The target is KGQ41_04505, a UPF0235 family protein from an alphaproteobacterium. Its site spans the helical residues E59 to T64 and E92 to A100, the adjoining loop residue K66, the segment K24 to I27, and the C-terminal tail, P101 to S105.

Target sequence: MGDYLSISGNTATLRIRLTPKAAKNGIGGTFTDEKGNVWLKASVTAVPEKGRANEALIELLSKTFKIRKTAITLASGETDRHKIFKISDIDEAATVRMRAPASAS

The binder is a 118-residue nanobody, numbered sequentially rather than by an antibody scheme.

Starting design: EVQLQESGGGLVQAGGSLRLSCAASGSSISDYFAGWYRQAPGKQREVVAVINPHGFAVYVDSVKGRFTISRDNAKNTVYLQMNSLKPEDTAVYYCNVFRYGPGGSDEWGKGTLVTVSS

Here is the predicted structure of the unmutated complex.
Amino acid sequence: MGDYLSISGNTATLRIRLTPKAAKNGIGGTFTDEKGNVWLKASVTAVPEKGRANEALIELLSKTFKIRKTAITLASGETDRHKIFKISDIDEAATVRMRAPASAS
Amino acid sequence: EVQLQESGGGLVQAGGSLRLSCAASGSSISDYFAGWYRQAPGKQREVVAVINPHGFAVYVDSVKGRFTISRDNAKNTVYLQMNSLKPEDTAVYYCNVFRYGPGGSDEWGKGTLVTVSS
Repeated sequence: MGDYLSISGNTATLRIRLTPKAAKNGIGGTFTDEKGNVWLKASVTAVPEKGRANEALIELLSKTFKIRKTAITLASGETDRHKIFKISDIDEAATVRMRAPASAS
Repeated sequence: EVQLQESGGGLVQAGGSLRLSCAASGSSISDYFAGWYRQAPGKQREVVAVINPHGFAVYVDSVKGRFTISRDNAKNTVYLQMNSLKPEDTAVYYCNVFRYGPGGSDEWGKGTLVTVSS
């Protein structure tokens, strides 16, 4: 279990390290920053211009975790690779799916 | 393109064990996320366990310590070992595999019935 996911009631906070302009879309593995915060790694093929990479990331999160796009809110990091999302109305299934990509070993 | 077939369901007394298998055909699922879900009569389908391509597994609290999801990529098969079964585990169990991106898919099996009697 990484620290990239924290849950309070039915709301999750999800920490993402995004790589835009990648060869493919994907989610998996973690990155620990110098402060000890853990981020779930994600990549999108979209360019990081005019919010395109952020929109692609939201779609990737929605499809991968089976969460409605309207439940996913970018809380910080609009122009930063280190992004924090708030996810509303999560259930146990979404929680399990969000934890599954943590290990790449 | 990927087709899934579950097996191993049946009738078992409370406290018993069953092992479910999910055989995939058509393409390799070695880089897919895989999972088991269940649906009791009149209820929504719920997650049981998910396993990533590298073998890391996550479980819903109600089955932790009793159920084990695993995968054998050489046999293109996903398993669910169910121990200490309870009547509330009675459901149709479905296998799911998922990979996002080109050539990937989100595939479901047809289900296998598990009935746990008291």

All structures and effects on binding here are computational predictions, not measurements. Each step edits the best design so far, called the incumbent.

Step 1 is F33→E, in CDR1, where the phenylalanine rests on target A100 and P101. Against the incumbent, the variant loses heavily on predicted affinity. The model finds no reliable placement for it, probably because a charged carboxylate is a poor partner for these nonpolar side chains.

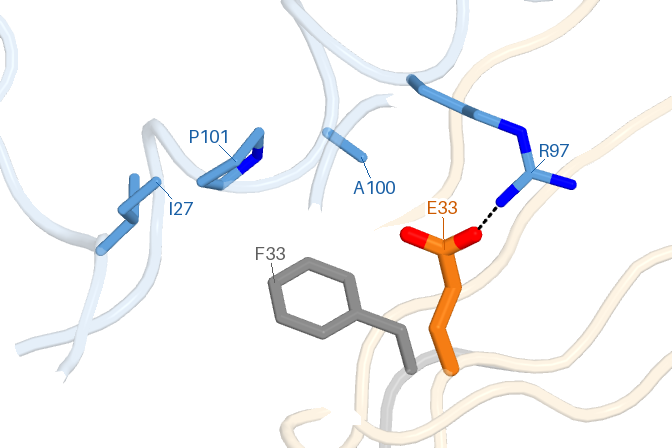
F33→E near target A100 and P101, with the old side chain gray, the new one orange and target residues blue. Each close-up shows one of several predicted models, with close polar atoms joined by dashes; the description keeps to bonds found in a majority of the models.

Step 2 is R99→S, at a CDR3 position with no steady target contact. Relative to the incumbent, predicted binding is essentially unchanged. Serine makes no lasting contact either, and although binder H54 lets go of target S105, the arginine seems dispensable. The edit is not kept.

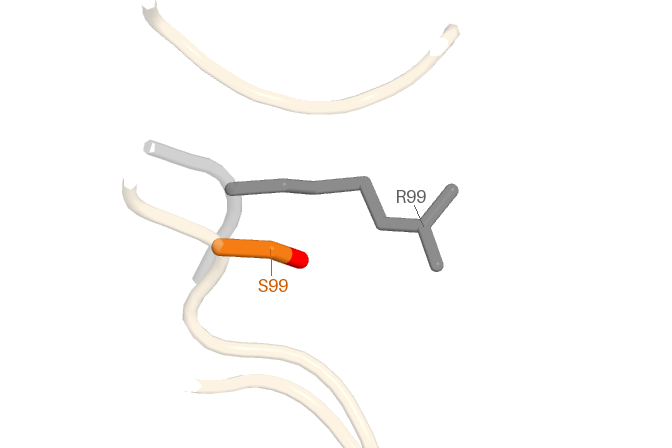
R99→S, with no target residue near enough to draw.

Step 3 is F56→Y + V58→W, in CDR2. Binder F56 lies against target A100 and S103, and binder V58 against target V96, R99 and A100. Under these edits, computed affinity falls steeply. No dependable pose emerges. Tryptophan may be too large for the valine's place, but the added hydroxyl at 56 could also contribute.

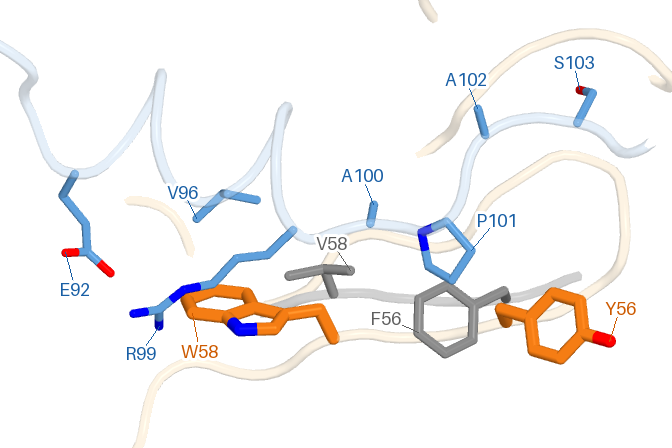
F56→Y + V58→W beside target V96, R99, A100 and S103.

Step 4 is Y100→K, replacing a CDR3 ring that contacts target N25, L60 and K63. The variant loses to the incumbent by a wide margin in predicted affinity. Its placement is uncertain. Lysine gives up a broad packing surface and would bring positive charge near target K63, both plausible costs.

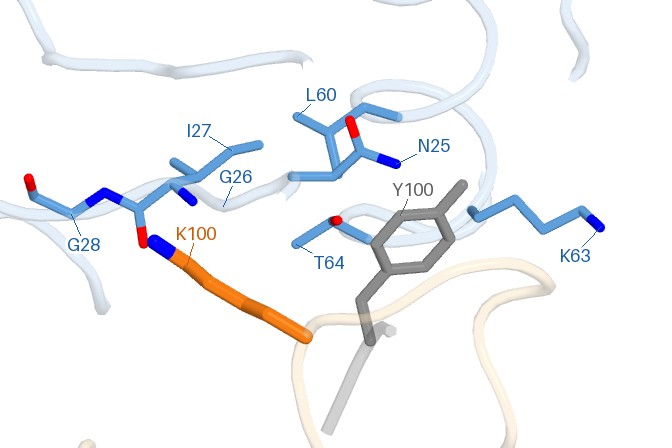
Y100→K laid onto the earlier design's pose, near target N25, L60 and K63.

Step 5 is G104→Y, at a CDR3 glycine that has no regular contact with the target. Modelled binding improves, and the variant becomes the incumbent. The tyrosine packs against target K63 and hydrogen-bonds to its backbone. The gain likely comes from adding a ring that can lie along the lysine's hydrocarbon stem while also offering a polar group.

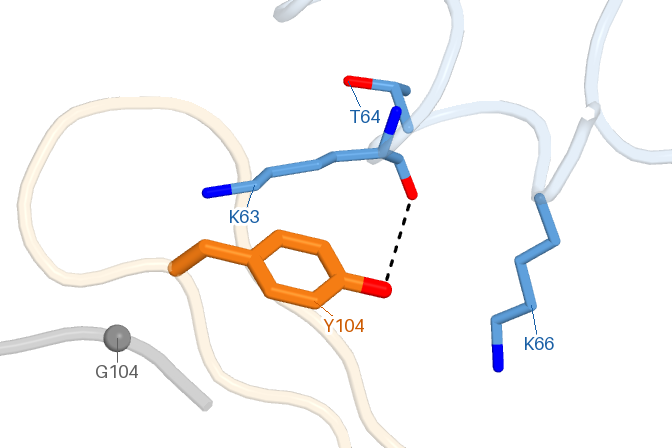
G104→Y near target K63, T64 and K66, with the old binder laid onto the new pose.

Step 6 is G101→E, where the CDR3 glycine only grazes target N25. With this edit, expected affinity drops sharply. The model cannot settle on a complex. Although target K24 offers an opposite charge nearby, the loop may need glycine's flexibility or small size here.

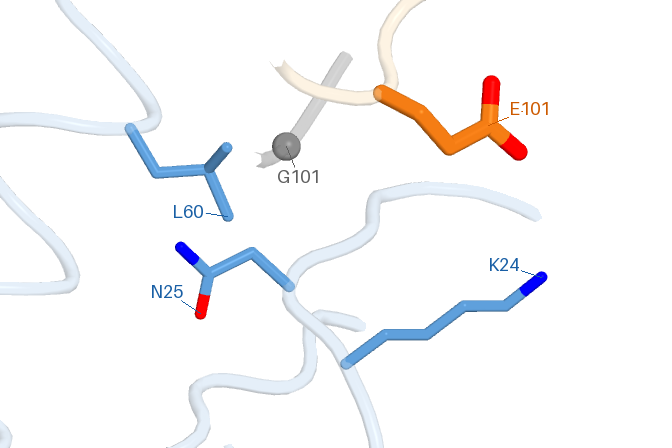
G101→E beside target K24, N25 and L60.

Step 7 is D106→E, lengthening the CDR3 side chain that forms a salt bridge with target K66. Against the incumbent, the variant loses badly on predicted affinity. Glutamate still makes the salt bridge, so the contacts do not explain the loss. Preserving a charge pair does not guarantee a harmless substitution.

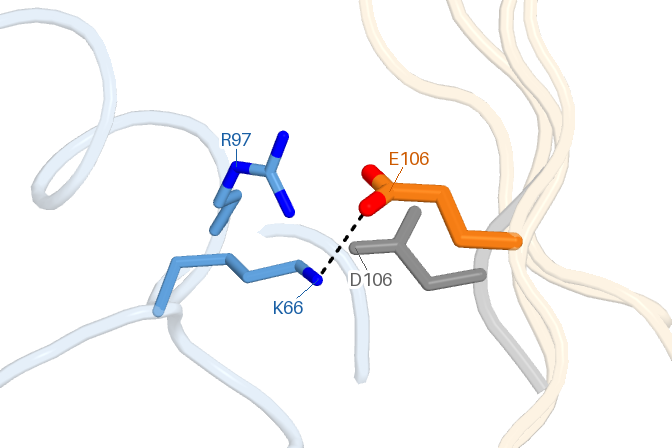
D106→E with target K66 and R97.

Step 8 is H54→Y, in CDR2, where histidine touches A104 and S105 of the target's tail. Computed binding stays about level, and the incumbent stands. Tyrosine contacts only target A104, while binder N96 gains a hydrogen bond to target K66. This position at the rim seems to accept either ring.

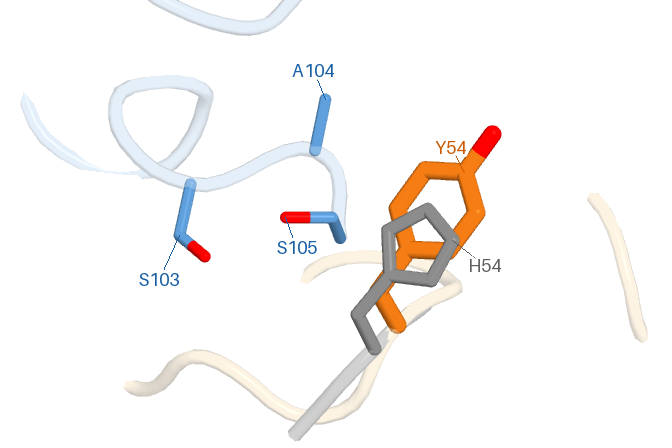
H54→Y next to target S103, A104 and S105.

Step 9 is R99→S + P102→F, at CDR3 positions that both lack steady target contacts. Under the pair, predicted affinity moves upward, and both edits are carried forward. Neither new side chain holds a consistent contact, but binder Y104 gains packing on target E59 and L60, and binder F98 on target K63. Replacing proline may let the loop settle differently. R99→S was neutral alone, which points toward P102→F, but that was in an earlier design and the two may cooperate.

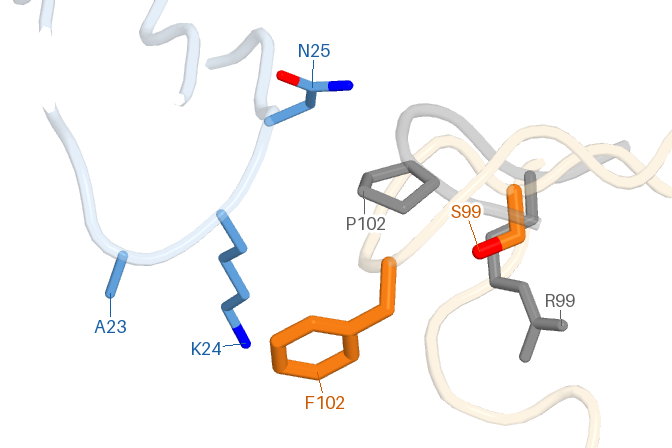
R99→S + P102→F with target A23, K24 and N25.

Step 10 is N52→F, at the CDR2 asparagine that hydrogen-bonds to the backbone of target A100 and S103. The variant falls far behind the incumbent in predicted affinity. No trustworthy pose is found. Phenylalanine's side chain cannot make those bonds, and it may also crowd the tail.

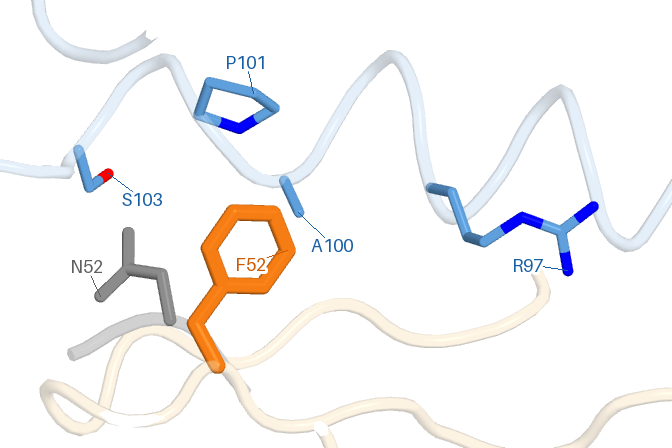
N52→F near target A100, P101 and S103.

Step 11 is F98→Y + Y104→R, in CDR3. Binder F98 contacts target K63 and T64, and binder Y104 contacts target E59, L60 and K63. Relative to the incumbent, modelled binding deteriorates. The new Y98 meets target T64, K66 and R97, but R104 finds no stable partner. Elsewhere, binder N96 bonds to target K66, and binder V47 and the like-charged E46 approach target E92. Losing the ring at 104 is a plausible cause, though the edits are not separated.

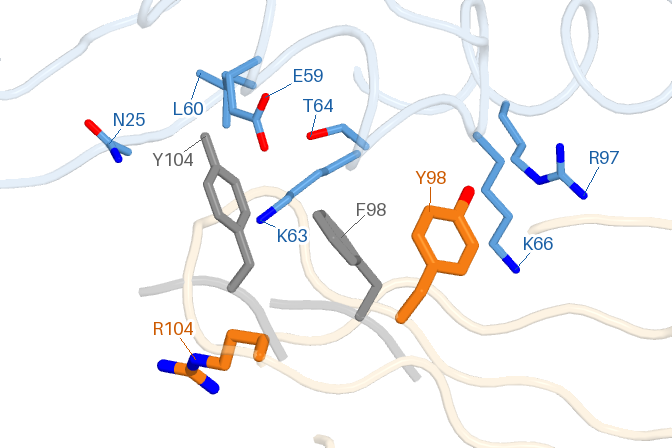
F98→Y + Y104→R among target E59, L60, K63, T64, K66 and R97.

Step 12 is N52→I, again replacing the asparagine bonded to the backbone of target A100 and S103. Computed affinity moves far downward. The binder has no well-defined position on the target. Isoleucine is smaller than phenylalanine yet also fails, suggesting that the missing hydrogen bonds matter beyond bulk alone.

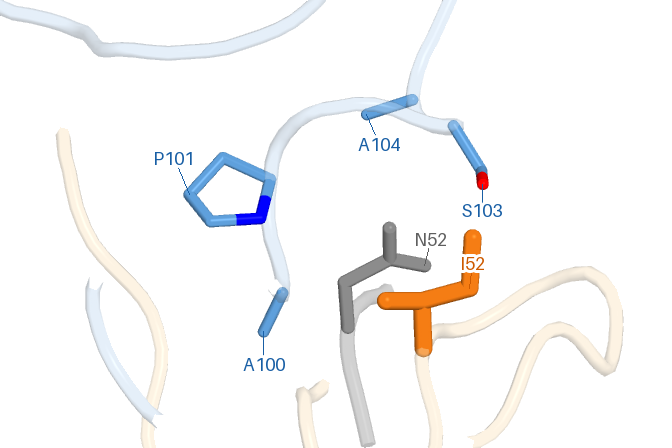
N52→I near target A100, P101, S103 and A104.

Step 13 is N96→Q, at the base of CDR3, where asparagine just brushes target K66. Against the incumbent, the variant suffers a large loss in predicted affinity. Glutamine instead skims target R97. Binder F98 loses its packing on target K63 and T64, and binder N52 its bond to target S103. The longer side chain may nudge the binder out of register, disturbing even distant contacts.

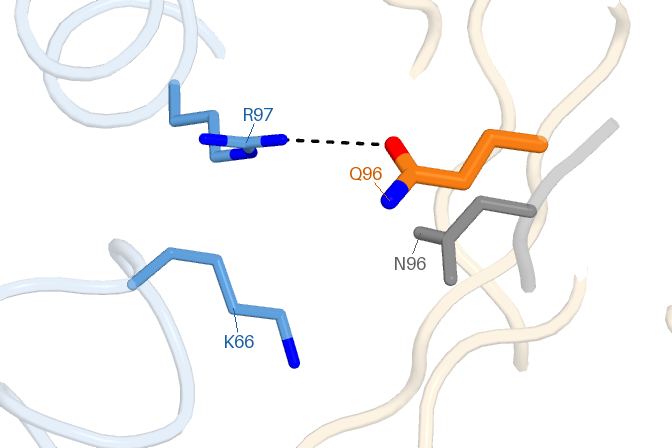
N96→Q with target K66 and R97.

Step 14 is V58→F, enlarging the CDR2 valine that sits against target V96, R99 and A100. Predicted binding deteriorates severely. The model offers no convincing arrangement of the two chains. Phenylalanine is still hydrophobic, so size or shape is the likely problem, consistent with the tryptophan variant in step 3.

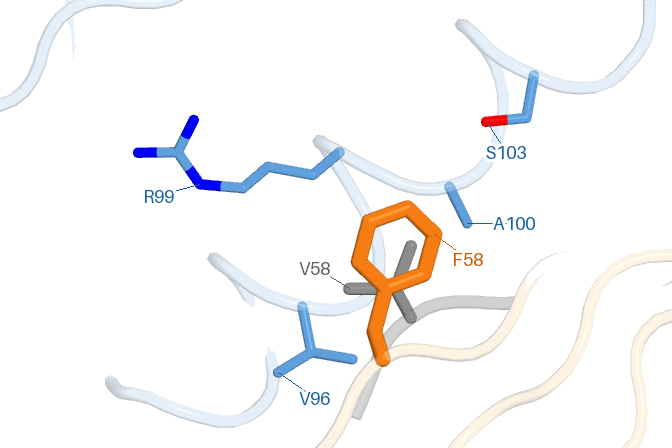
V58→F against target V96, R99 and A100.

Step 15 is N52→F + F56→V. Both original CDR2 residues engage target A100 and S103, the asparagine by hydrogen bonding and the phenylalanine by packing. Under these edits, expected affinity plunges. The pose is again unresolved. Shrinking residue 56 does not rescue N52→F, and because that edit already fails alone, little is learned about the valine.

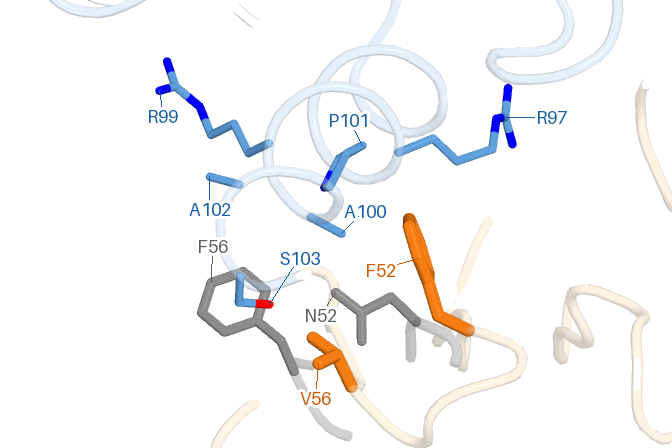
N52→F + F56→V along target R99 to S103.

Step 16 is N52→S + F56→I, replacing the same partners of target A100 and S103. The variant trails the incumbent greatly in computed affinity. It has no secure docking position. Serine is polar but may be too short to reproduce the asparagine's bonds, and isoleucine lacks the ring's flat face. Either change could be responsible.

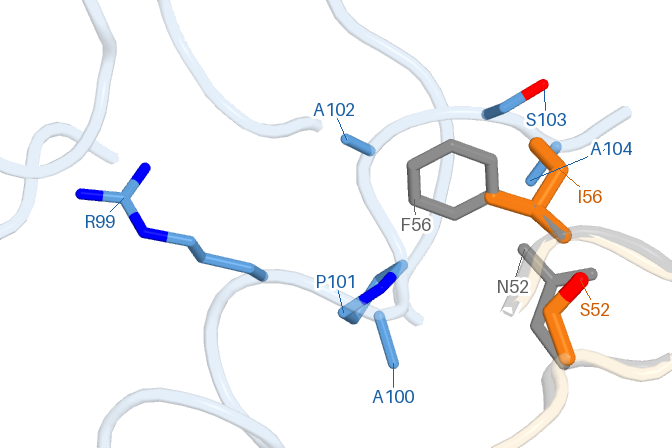
N52→S + F56→I laid onto the earlier design's pose, along target R99 to A104.

Step 17 is F98→W, enlarging the CDR3 ring that lies on target K63 and T64. Predicted binding improves, and the edit is kept. Tryptophan packs on target T64, K66 and R97 and hydrogen-bonds to the T64 backbone. Binder F33 also reaches target T64, and binder V47 reaches target E92. In exchange, binder Y100 loses contact with target G26 and its bond to the I27 backbone, binder Y104 leaves target E59, and binder E46 nears the like-charged target E92. The indole's broad face and NH donor probably outweigh these costs.

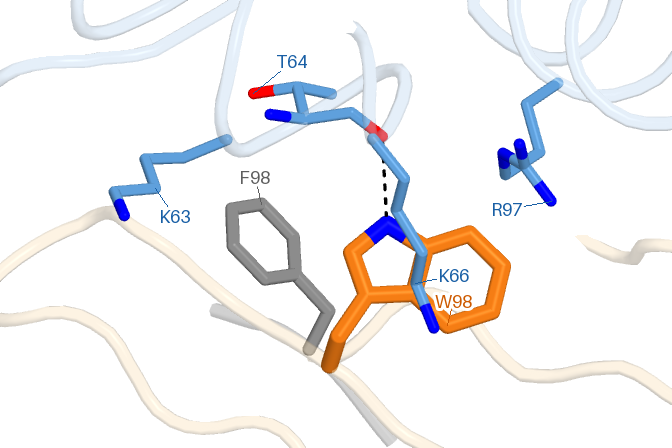
F98→W with target K63, T64, K66 and R97.

The best design carries F98→W + R99→S + P102→F + G104→Y. It is predicted to bind far better than the start, with a confidently modelled interface in which binder F102 now touches target K24.

Final design: EVQLQESGGGLVQAGGSLRLSCAASGSSISDYFAGWYRQAPGKQREVVAVINPHGFAVYVDSVKGRFTISRDNAKNTVYLQMNSLKPEDTAVYYCNVWSYGFGYSDEWGKGTLVTVSS

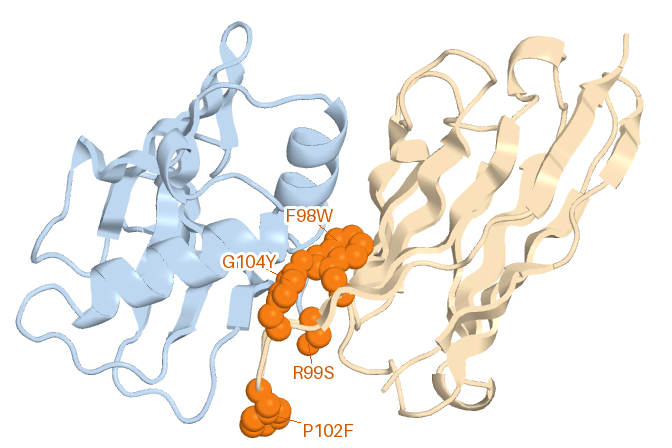
The final complex, with the target pale blue, the binder pale orange and side chains changed from the start as orange spheres.

For this target, the predictions favor close nonpolar packing on its V96, A100 and P101, supplied by binder F33, V47, V50, F56 and V58, with asparagine at binder 52 bonding to the backbone of the target's A100 and S103. Around target L60, K63 and T64, they favor aromatics in CDR3: tryptophan at 98 and tyrosines at 100 and 104. Target K66 is best served by the binder's short polar N96 and D106, while binder positions 54 and 99 tolerate the changes tried. The predictions argue against charged replacements for the rings at binder 33 and 100, large aromatics at 58, nonpolar residues at 52, glutamate in place of glycine 101, and even one extra methylene at 96 or 106.